The starting design is a 115-residue nanobody modelled against a DUF192 domain-containing protein from Alcaligenaceae. Every structure and binding outcome here is computed, not measured.

Target: MGGHPVQAEYAATPEALREGLMHRTALAADAGMLFELGEPDIHCFWMKNTLIPLSIAFIGRDGRIVDIQDMQPRSLEPHCPTAPATQALEMNQGWFARAGVRAGDRVTR

Starting design: QLQLVESGGGLVQAGGSMRLSCAASRNIDGFNMGWHRQAPGKQRELVAKIVLEKIIYADSVKGRFTISRDNTKNTVYLQMNSLKVEDTAVYYCAASEDLPVDYYWGQGTQVTVSS

Structure prediction before any mutation:
């Protein structure tokens, strides 16, 4: 859909959601992780034990991106969506900007 | 393991105030602490959360509710002012050392706001 393929790992269990991309030293250019958060809510993320710079796109119930935030490695600064989200997609930092992906865009699995 | 017990709920008239307490079974240093609520027939939603030194509020409660913690008493509070009928729900205390999910949940305390 739309010409921006992503090779995402999928995290849906509480343990996988907490682990995320922790301890990874590299991520292939189009690789990422899709987080299934369940109910729409303000689900905050941080970069605890996460060694590479990432960007996160929060995805609402309608499948559209709510907002995109850049996150610093190892930071405990919470990153919270500006509106309720049901999913989040983490990619290498800058990936969304380079792909021309922004808030309001539809994401399909 | 961490156990959480909520108290302070009850019946209150619209416009009134109420303070909820969440007592933890042990030291809560290093935990993210928060309050969620669930109204009948609705999904549970975040009300307020402390992540280290940052505080996040749901838009529907900003300016009316205040979350705070007293680590010497292992207790988290939710001060609710200017209550509305829409605030009627079971309020749950939640905790985790990690994001994005909370691992520890209390049993809930009922808050009923009458017109």
């Amino acid at each position: 859909m739309g010409g921006h393929p992503v090779q995402a790992e999928y995290a849906a269990t509480p343990e996988a959601l907490r682990e995320g991309l922790m301890h990874r030293t590299a991520l292939a250019a189009d690789a990422g992780m899709l987080f299934e958060l369940g109910e729409p809510d303000i689900h905050c993320f941080w970069m605890k034990n996460t060694l590479i710079p990432l960007s996160i796109a929060f995805i609402g119930r309608d499948g559209r991106i709510v907002d995109i935030q850049d996150m610093q490695p190892r930071s405990l600064e919470p990153h919270c969506p500006t509106a309720p989200a049901t999913q989040a997609l983490e990619m290498n930092q800058g990936w969304f900007a380079r792909a021309g992906v922004r808030a309001g865009d539809r994401v399909t699995r | 393991q961490l156990q959480l017990v909520e108290s302070g709920g009850g019946l209150v008239q619209a416009g009134g105030s109420m303070r909820l307490s969440c007592a933890a079974s042990r030291n809560i240093d290093g935990f993210n602490m928060g309050w969620h609520r669930q109204a009948p027939g609705k999904q549970r939603e975040l009300v307020a959360k402390i992540v280290l030194e940052k505080i996040i509020y749901a838009d529907s409660v900003k300016g009316r509710f205040t979350i705070s913690r007293d680590n010497t008493k292992n207790t988290v509070y939710l001060q609710m002012n200017s209550l509305k009928v829409e605030d009627t729900a079971v309020y749950y205390c939640a905790a985790s050392e990690d994001l994005p999910v909370d691992y520890y949940w209390g049993q809930g305390t009922q808050v009923t706001v009458s017109s």

Residues are numbered sequentially along each chain, not by an antibody scheme. In the binder's CDR3 loop, L99, P100 and V101 cover a hydrophobic patch of target L17, L37, C44, F45 and W46, while D98 forms salt bridges with target R18 and K48. CDR2 rests against target W46 and the stretch from L76 to C80, and the framework reaches target D41 and I42.

Each variant makes swaps in the best binder so far, called the template. Residues belong to the binder unless marked as the target's.

## Variant 1: Y103->L

Q: Is Y103->L in CDR3 tolerated without loss of predicted affinity?

A: Yes, predicted affinity is about unchanged, and the template stays. Tyrosine lies against target P14 and R18, whereas leucine only grazes them, so the ring's packing seems dispensable.

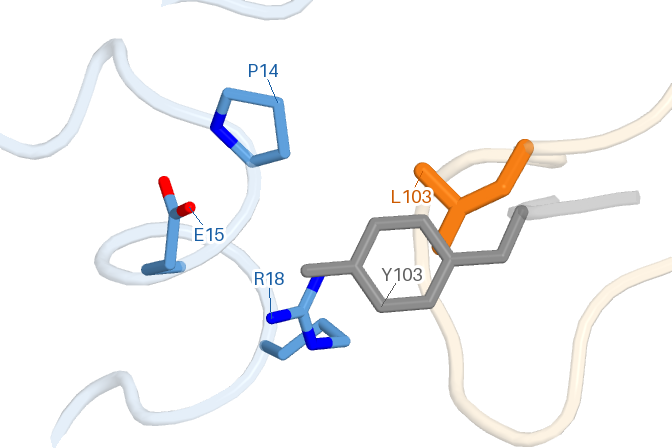
Y103->L, with the old side chain gray, the new one orange, and target P14, E15 and R18 blue. Here and below, any dashes link polar atoms that lie close in one sampled model; the text counts only contacts that most of the models share.

## Variant 2: L52->V, D98->E, L99->I

Q: Might combining L52->V in CDR2 with D98->E and L99->I in CDR3 be expected to weaken binding?

A: Yes, far poorer binding is expected, and the swaps are dropped. In the template, L52 contacts target W46 and L76, D98 pairs with positive charges, and L99 covers target C44, F45 and W46. The variant has no reliable placement. Each swap is chemically conservative, but this combination cannot show which does the damage.

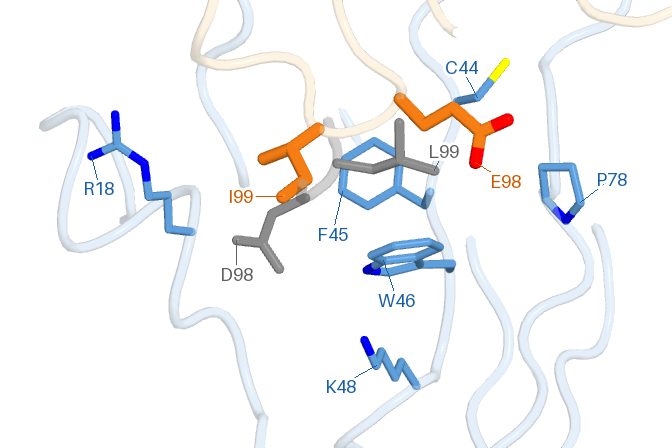
L99->I and D98->E near target R18, C44, F45, W46 and K48.

## Variant 3: E97->T

Q: Does E97->T in CDR3 hurt or help predicted binding?

A: It hurts predicted binding greatly, so E97 stays. Glutamate only brushes target W46 and K48, yet with threonine the binder cannot be placed with confidence. The contacts do not explain this, though a beta-branched residue might alter the loop's shape.

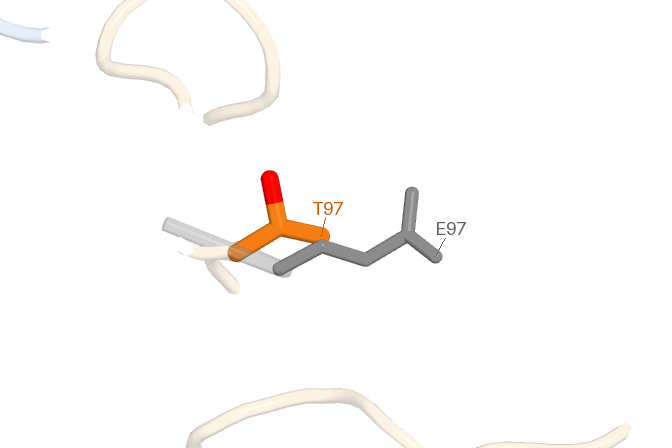
E97->T, with the variant laid onto the template's pose.

## Variant 4: D98->E

Q: Is the modelled interaction likely to be reinforced by D98->E alone?

A: No, it is predicted to be undermined, and the swap is dropped. The longer glutamate keeps the salt bridge to target K48 and still leans on target R18, but no longer pairs with the arginine's charge. That lost bridge plausibly accounts for the decline.

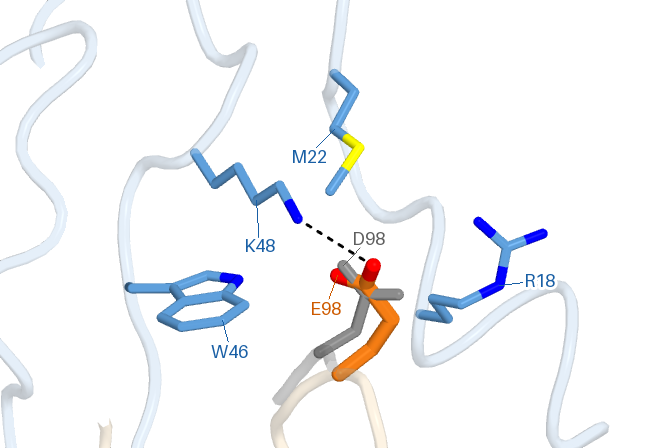
D98->E near target R18, M22, W46 and K48.

## Variant 5: V51->L

Q: Can CDR2 accept V51->L without losing predicted affinity?

A: No, much predicted affinity is lost, and valine stays. V51 nestles against target W46 and P78, while the leucine variant finds no dependable pose. Both residues are hydrophobic, so the extra length may be the problem.

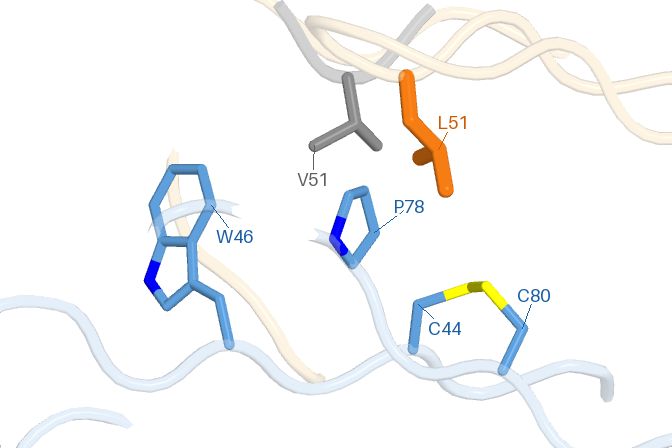
V51->L near target C44, W46, P78 and C80.

## Variant 6: Y103->R

Q: Might the Y103->R variant be expected to bind more poorly?

A: No; it is predicted to bind better and becomes the template. Arginine gives up tyrosine's packing against target P14 and R18 and only skims the latter. Elsewhere, framework Q43 gains contact with target P40. The local contacts do not explain the gain, since neighbouring arginines would ordinarily repel.

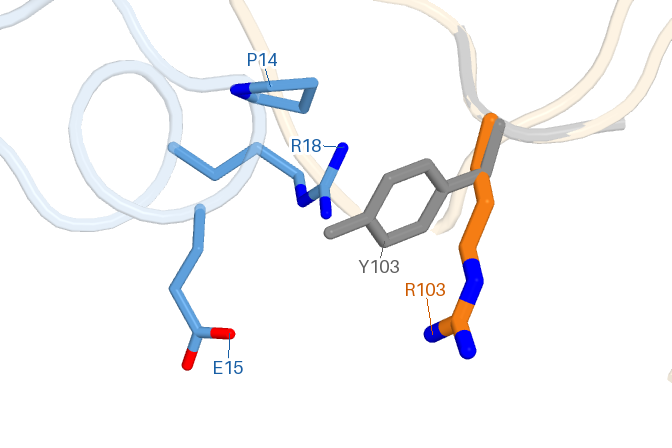
Y103->R near target P14, E15 and R18.

## Variant 7: F31->Y, D98->E, D102->Y

Q: Say whether F31->Y in CDR1, together with D98->E and D102->Y in CDR3, hurts or helps predicted binding.

A: The combination helps predicted binding, and all three swaps enter the template. Position 31 makes no lasting target contact before or after. D98 in the outgoing template already lacks its bridge to target R18, and E98 likewise touches that residue while pairing with target K48. Y102 lightly meets target D41, where aspartate had no steady contact.

Elsewhere, K49 gains a salt bridge to target D41 and a hydrogen bond to the target I42 backbone, and R44 meets target E39. N32 and V51 leave target W46, and L46 loses its backbone hydrogen bond to target D41. Removing a negative charge near target D41 might favor this shift, but no swap can be credited alone.

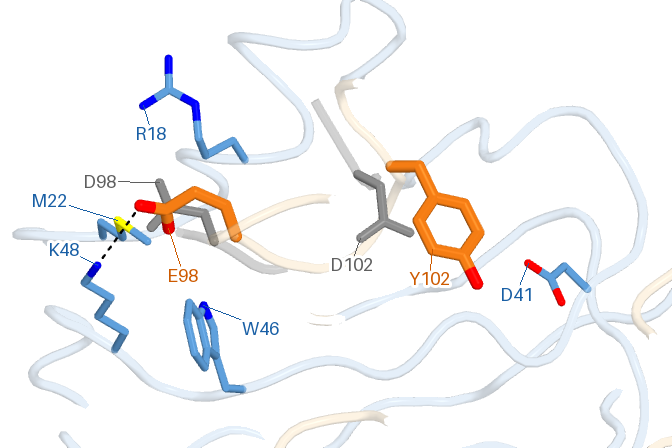
D98->E and D102->Y near target R18, D41, W46 and K48.

## Variant 8: L52->G

Q: Is L52->G in CDR2 likely to reinforce the modelled interaction?

A: No, the prediction is about the same, and the template keeps leucine. Glycine gives up the contacts with target W46 and P78, which suggests that they contribute little.

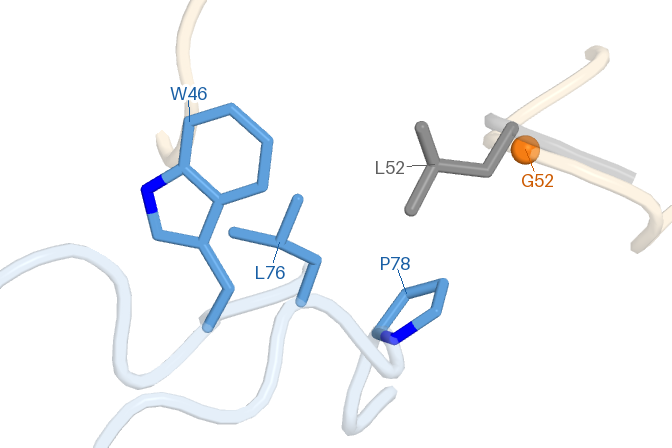
L52->G near target W46, L76 and P78.

## Variant 9: E98->D

Q: Is the reversal E98->D tolerated without loss of computed affinity?

A: Yes, computed affinity holds about level, and E98 stays. Both acids touch target R18 and pair with target K48, and aspartate also meets target W46. Unlike in variant 4, neither bridges to target R18, which may be why length now matters little.

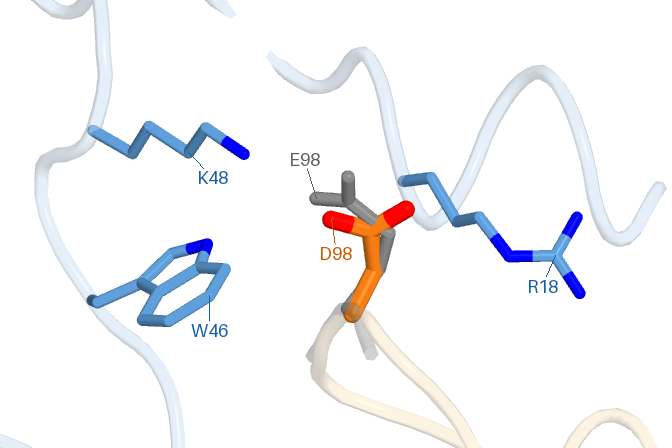
E98->D near target R18, W46 and K48.

## Variant 10: Y102->G

Q: Might Y102->G in CDR3 be expected to give poorer binding?

A: Yes, much poorer binding is expected, so tyrosine stays. The variant has no trustworthy pose, which the loss of a glancing contact with target D41 hardly explains. Glycine may leave CDR3 too flexible.

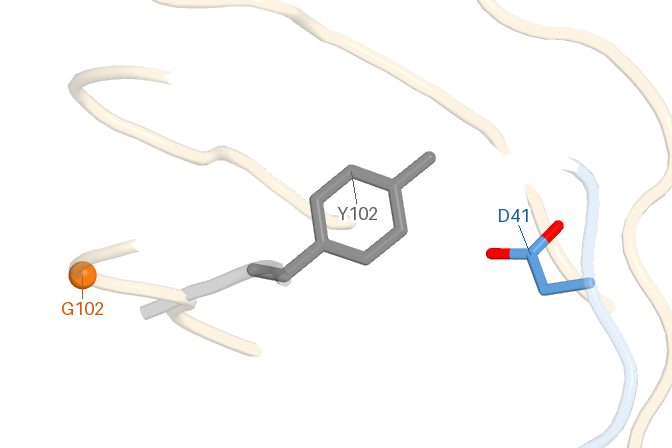
Y102->G laid onto the template's pose, near target D41.

## Variant 11: E97->V, L99->V, P100->A

Q: Do the CDR3 swaps E97->V, L99->V and P100->A hurt or help modelled binding?

A: They hurt modelled binding severely and are dropped. In the template, E97 grazes target W46, L99 covers target C44, F45 and W46, and P100 fits against target L17, L37 and F45, with a backbone hydrogen bond to target H43. The variant cannot be placed reliably. Smaller side chains may underfill the patch, though the swaps' effects cannot be separated.

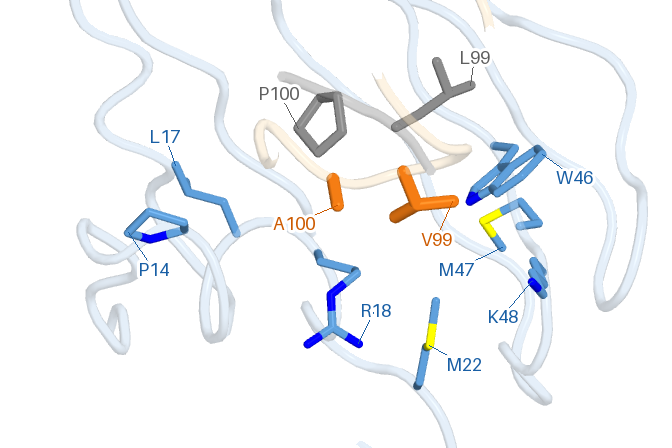
L99->V and P100->A laid onto the template's pose, near target L17, R18, W46 and K48.

## Variant 12: E98->Q, P100->W, V101->F

Q: Are E98->Q, P100->W and V101->F in CDR3 likely to reinforce the predicted interaction?

A: No, the predicted interaction is badly undermined, and the template stands. Glutamine lacks the charge that pairs with target K48, and large aromatics may crowd the site where P100 and V101 meet target L17. With no credible pose for the variant, the blame remains unassigned.

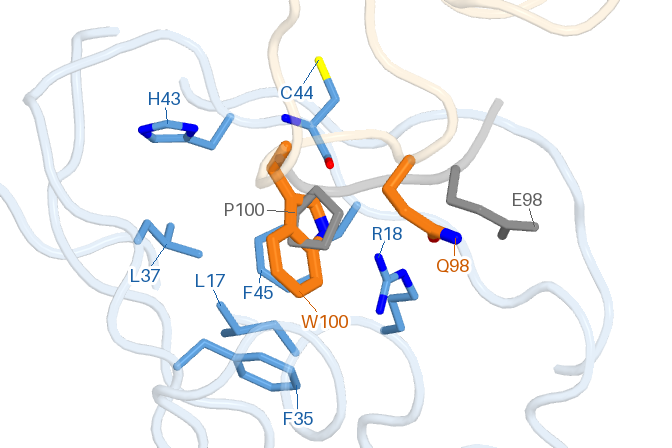
P100->W and E98->Q near target L17, R18, L37, H43 and F45.

## Variant 13: V51->M

Q: Is V51->M in CDR2 tolerated without loss of predicted affinity?

A: No, predicted affinity falls, and valine stays. Methionine keeps valine's contacts with target C44 and P78. However, K49 loses its bridge to target D41, R44 leaves target E39, and L52 leaves target P78. A new hydrogen bond from H36 to target D41 and contact between K49 and target C44 apparently do not compensate. As with leucine, a longer side chain may disturb how the binder sits.

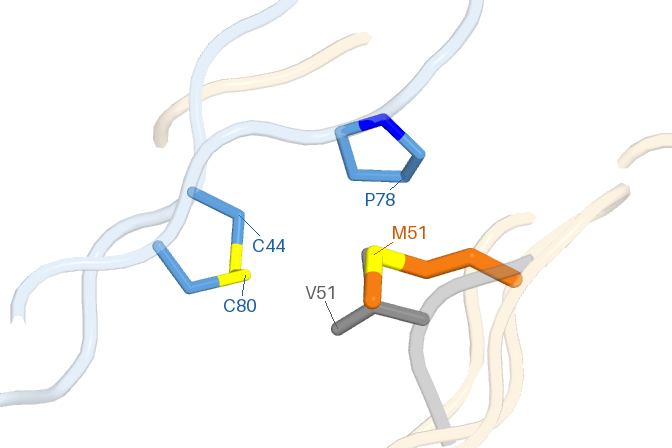
V51->M near target C44, P78 and C80.

## Variant 14: L99->I

Q: Might L99->I alone be expected to weaken binding?

A: Yes, far weaker binding is expected, and leucine stays. Isoleucine leaves target C44, F45 and W46 for target R18. Q43 and R44 also lose their target contacts, although H36, V51 and L52 gain some. The two side chains are isomers, so the patch appears to select for shape as well as hydrophobicity. This swap could by itself account for variant 2.

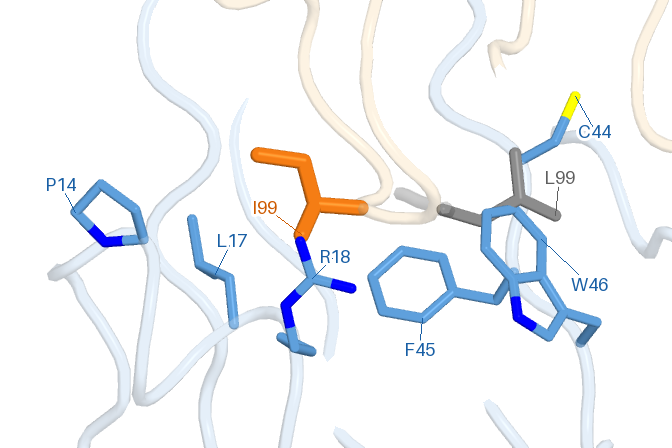
L99->I near target R18, C44, F45 and W46.

## Variant 15: K54->R

Q: Say whether K54->R in CDR2 hurts or helps computed binding.

A: Neither; computed binding is similar, and lysine stays. Both residues lie along target P78 and C80. Arginine adds a hydrogen bond to the target P78 backbone, perhaps merely replacing one to water.

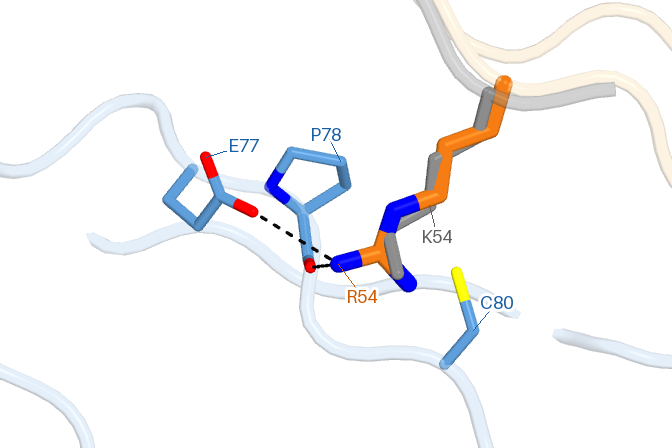
K54->R near target E77, P78 and C80.

## Variant 16: R103->S

Q: Is the modelled interaction likely to be reinforced by R103->S in CDR3?

A: Yes, it is predicted to be reinforced, and the swap is kept. R103 holds a positive charge close to target R18, whereas the small, neutral serine scarcely reaches it. V51 also loses contact with target P78. Relief of repulsion is a plausible cause, but charge cannot be the whole story, since arginine earlier outperforms neutral tyrosine.

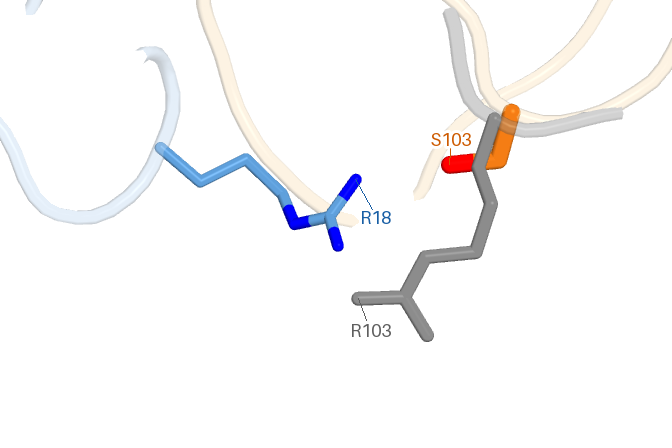
R103->S near target R18.

## What this target wants

Variant 16 is the best design overall, carrying F31->Y, D98->E, D102->Y and Y103->S relative to the start. It is predicted to bind far better than the starting design, with a confidently modelled interface.

Final design: QLQLVESGGGLVQAGGSMRLSCAASRNIDGYNMGWHRQAPGKQRELVAKIVLEKIIYADSVKGRFTISRDNTKNTVYLQMNSLKVEDTAVYYCAASEELPVYSYWGQGTQVTVSS

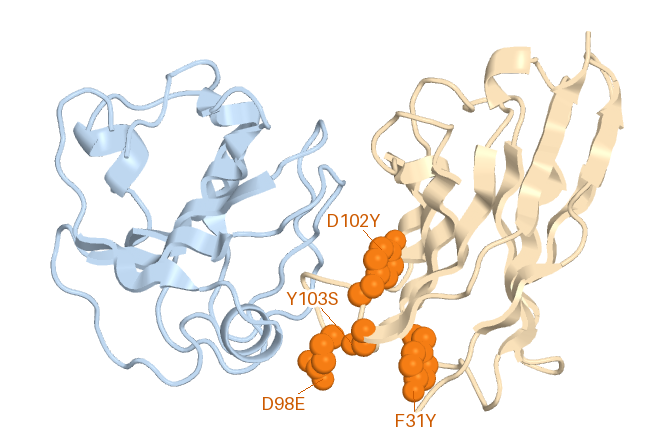
The final complex, with the target pale blue, the binder pale orange, and side chains that differ from the start as orange spheres.

The predictions favor a closely fitted CDR3 on the target's hydrophobic patch: leucine at 99 against target C44, F45 and W46, followed by the compact P100 and V101 at target L17, though these last two are changed only in combinations. Position 98 suits an acid that pairs with target K48, and either acid serves in the later template.

Around this core, the predictions favor a short valine at 51 against target C44. Support comes from K49 pairing with target D41, R44 with target E39, Q43 hydrogen bonding to target R61, and L46 and I56 resting on target I42. Positions 52 and 54 tolerate the single swaps tried, and a small, neutral serine is favored at 103.

The predictions argue against beta-branching at 99, longer side chains at 51 and, less certainly, bulky aromatics at 100 and 101. They also disfavor threonine at 97 and glycine at 102, so a CDR3 residue with little target contact is not necessarily free to change.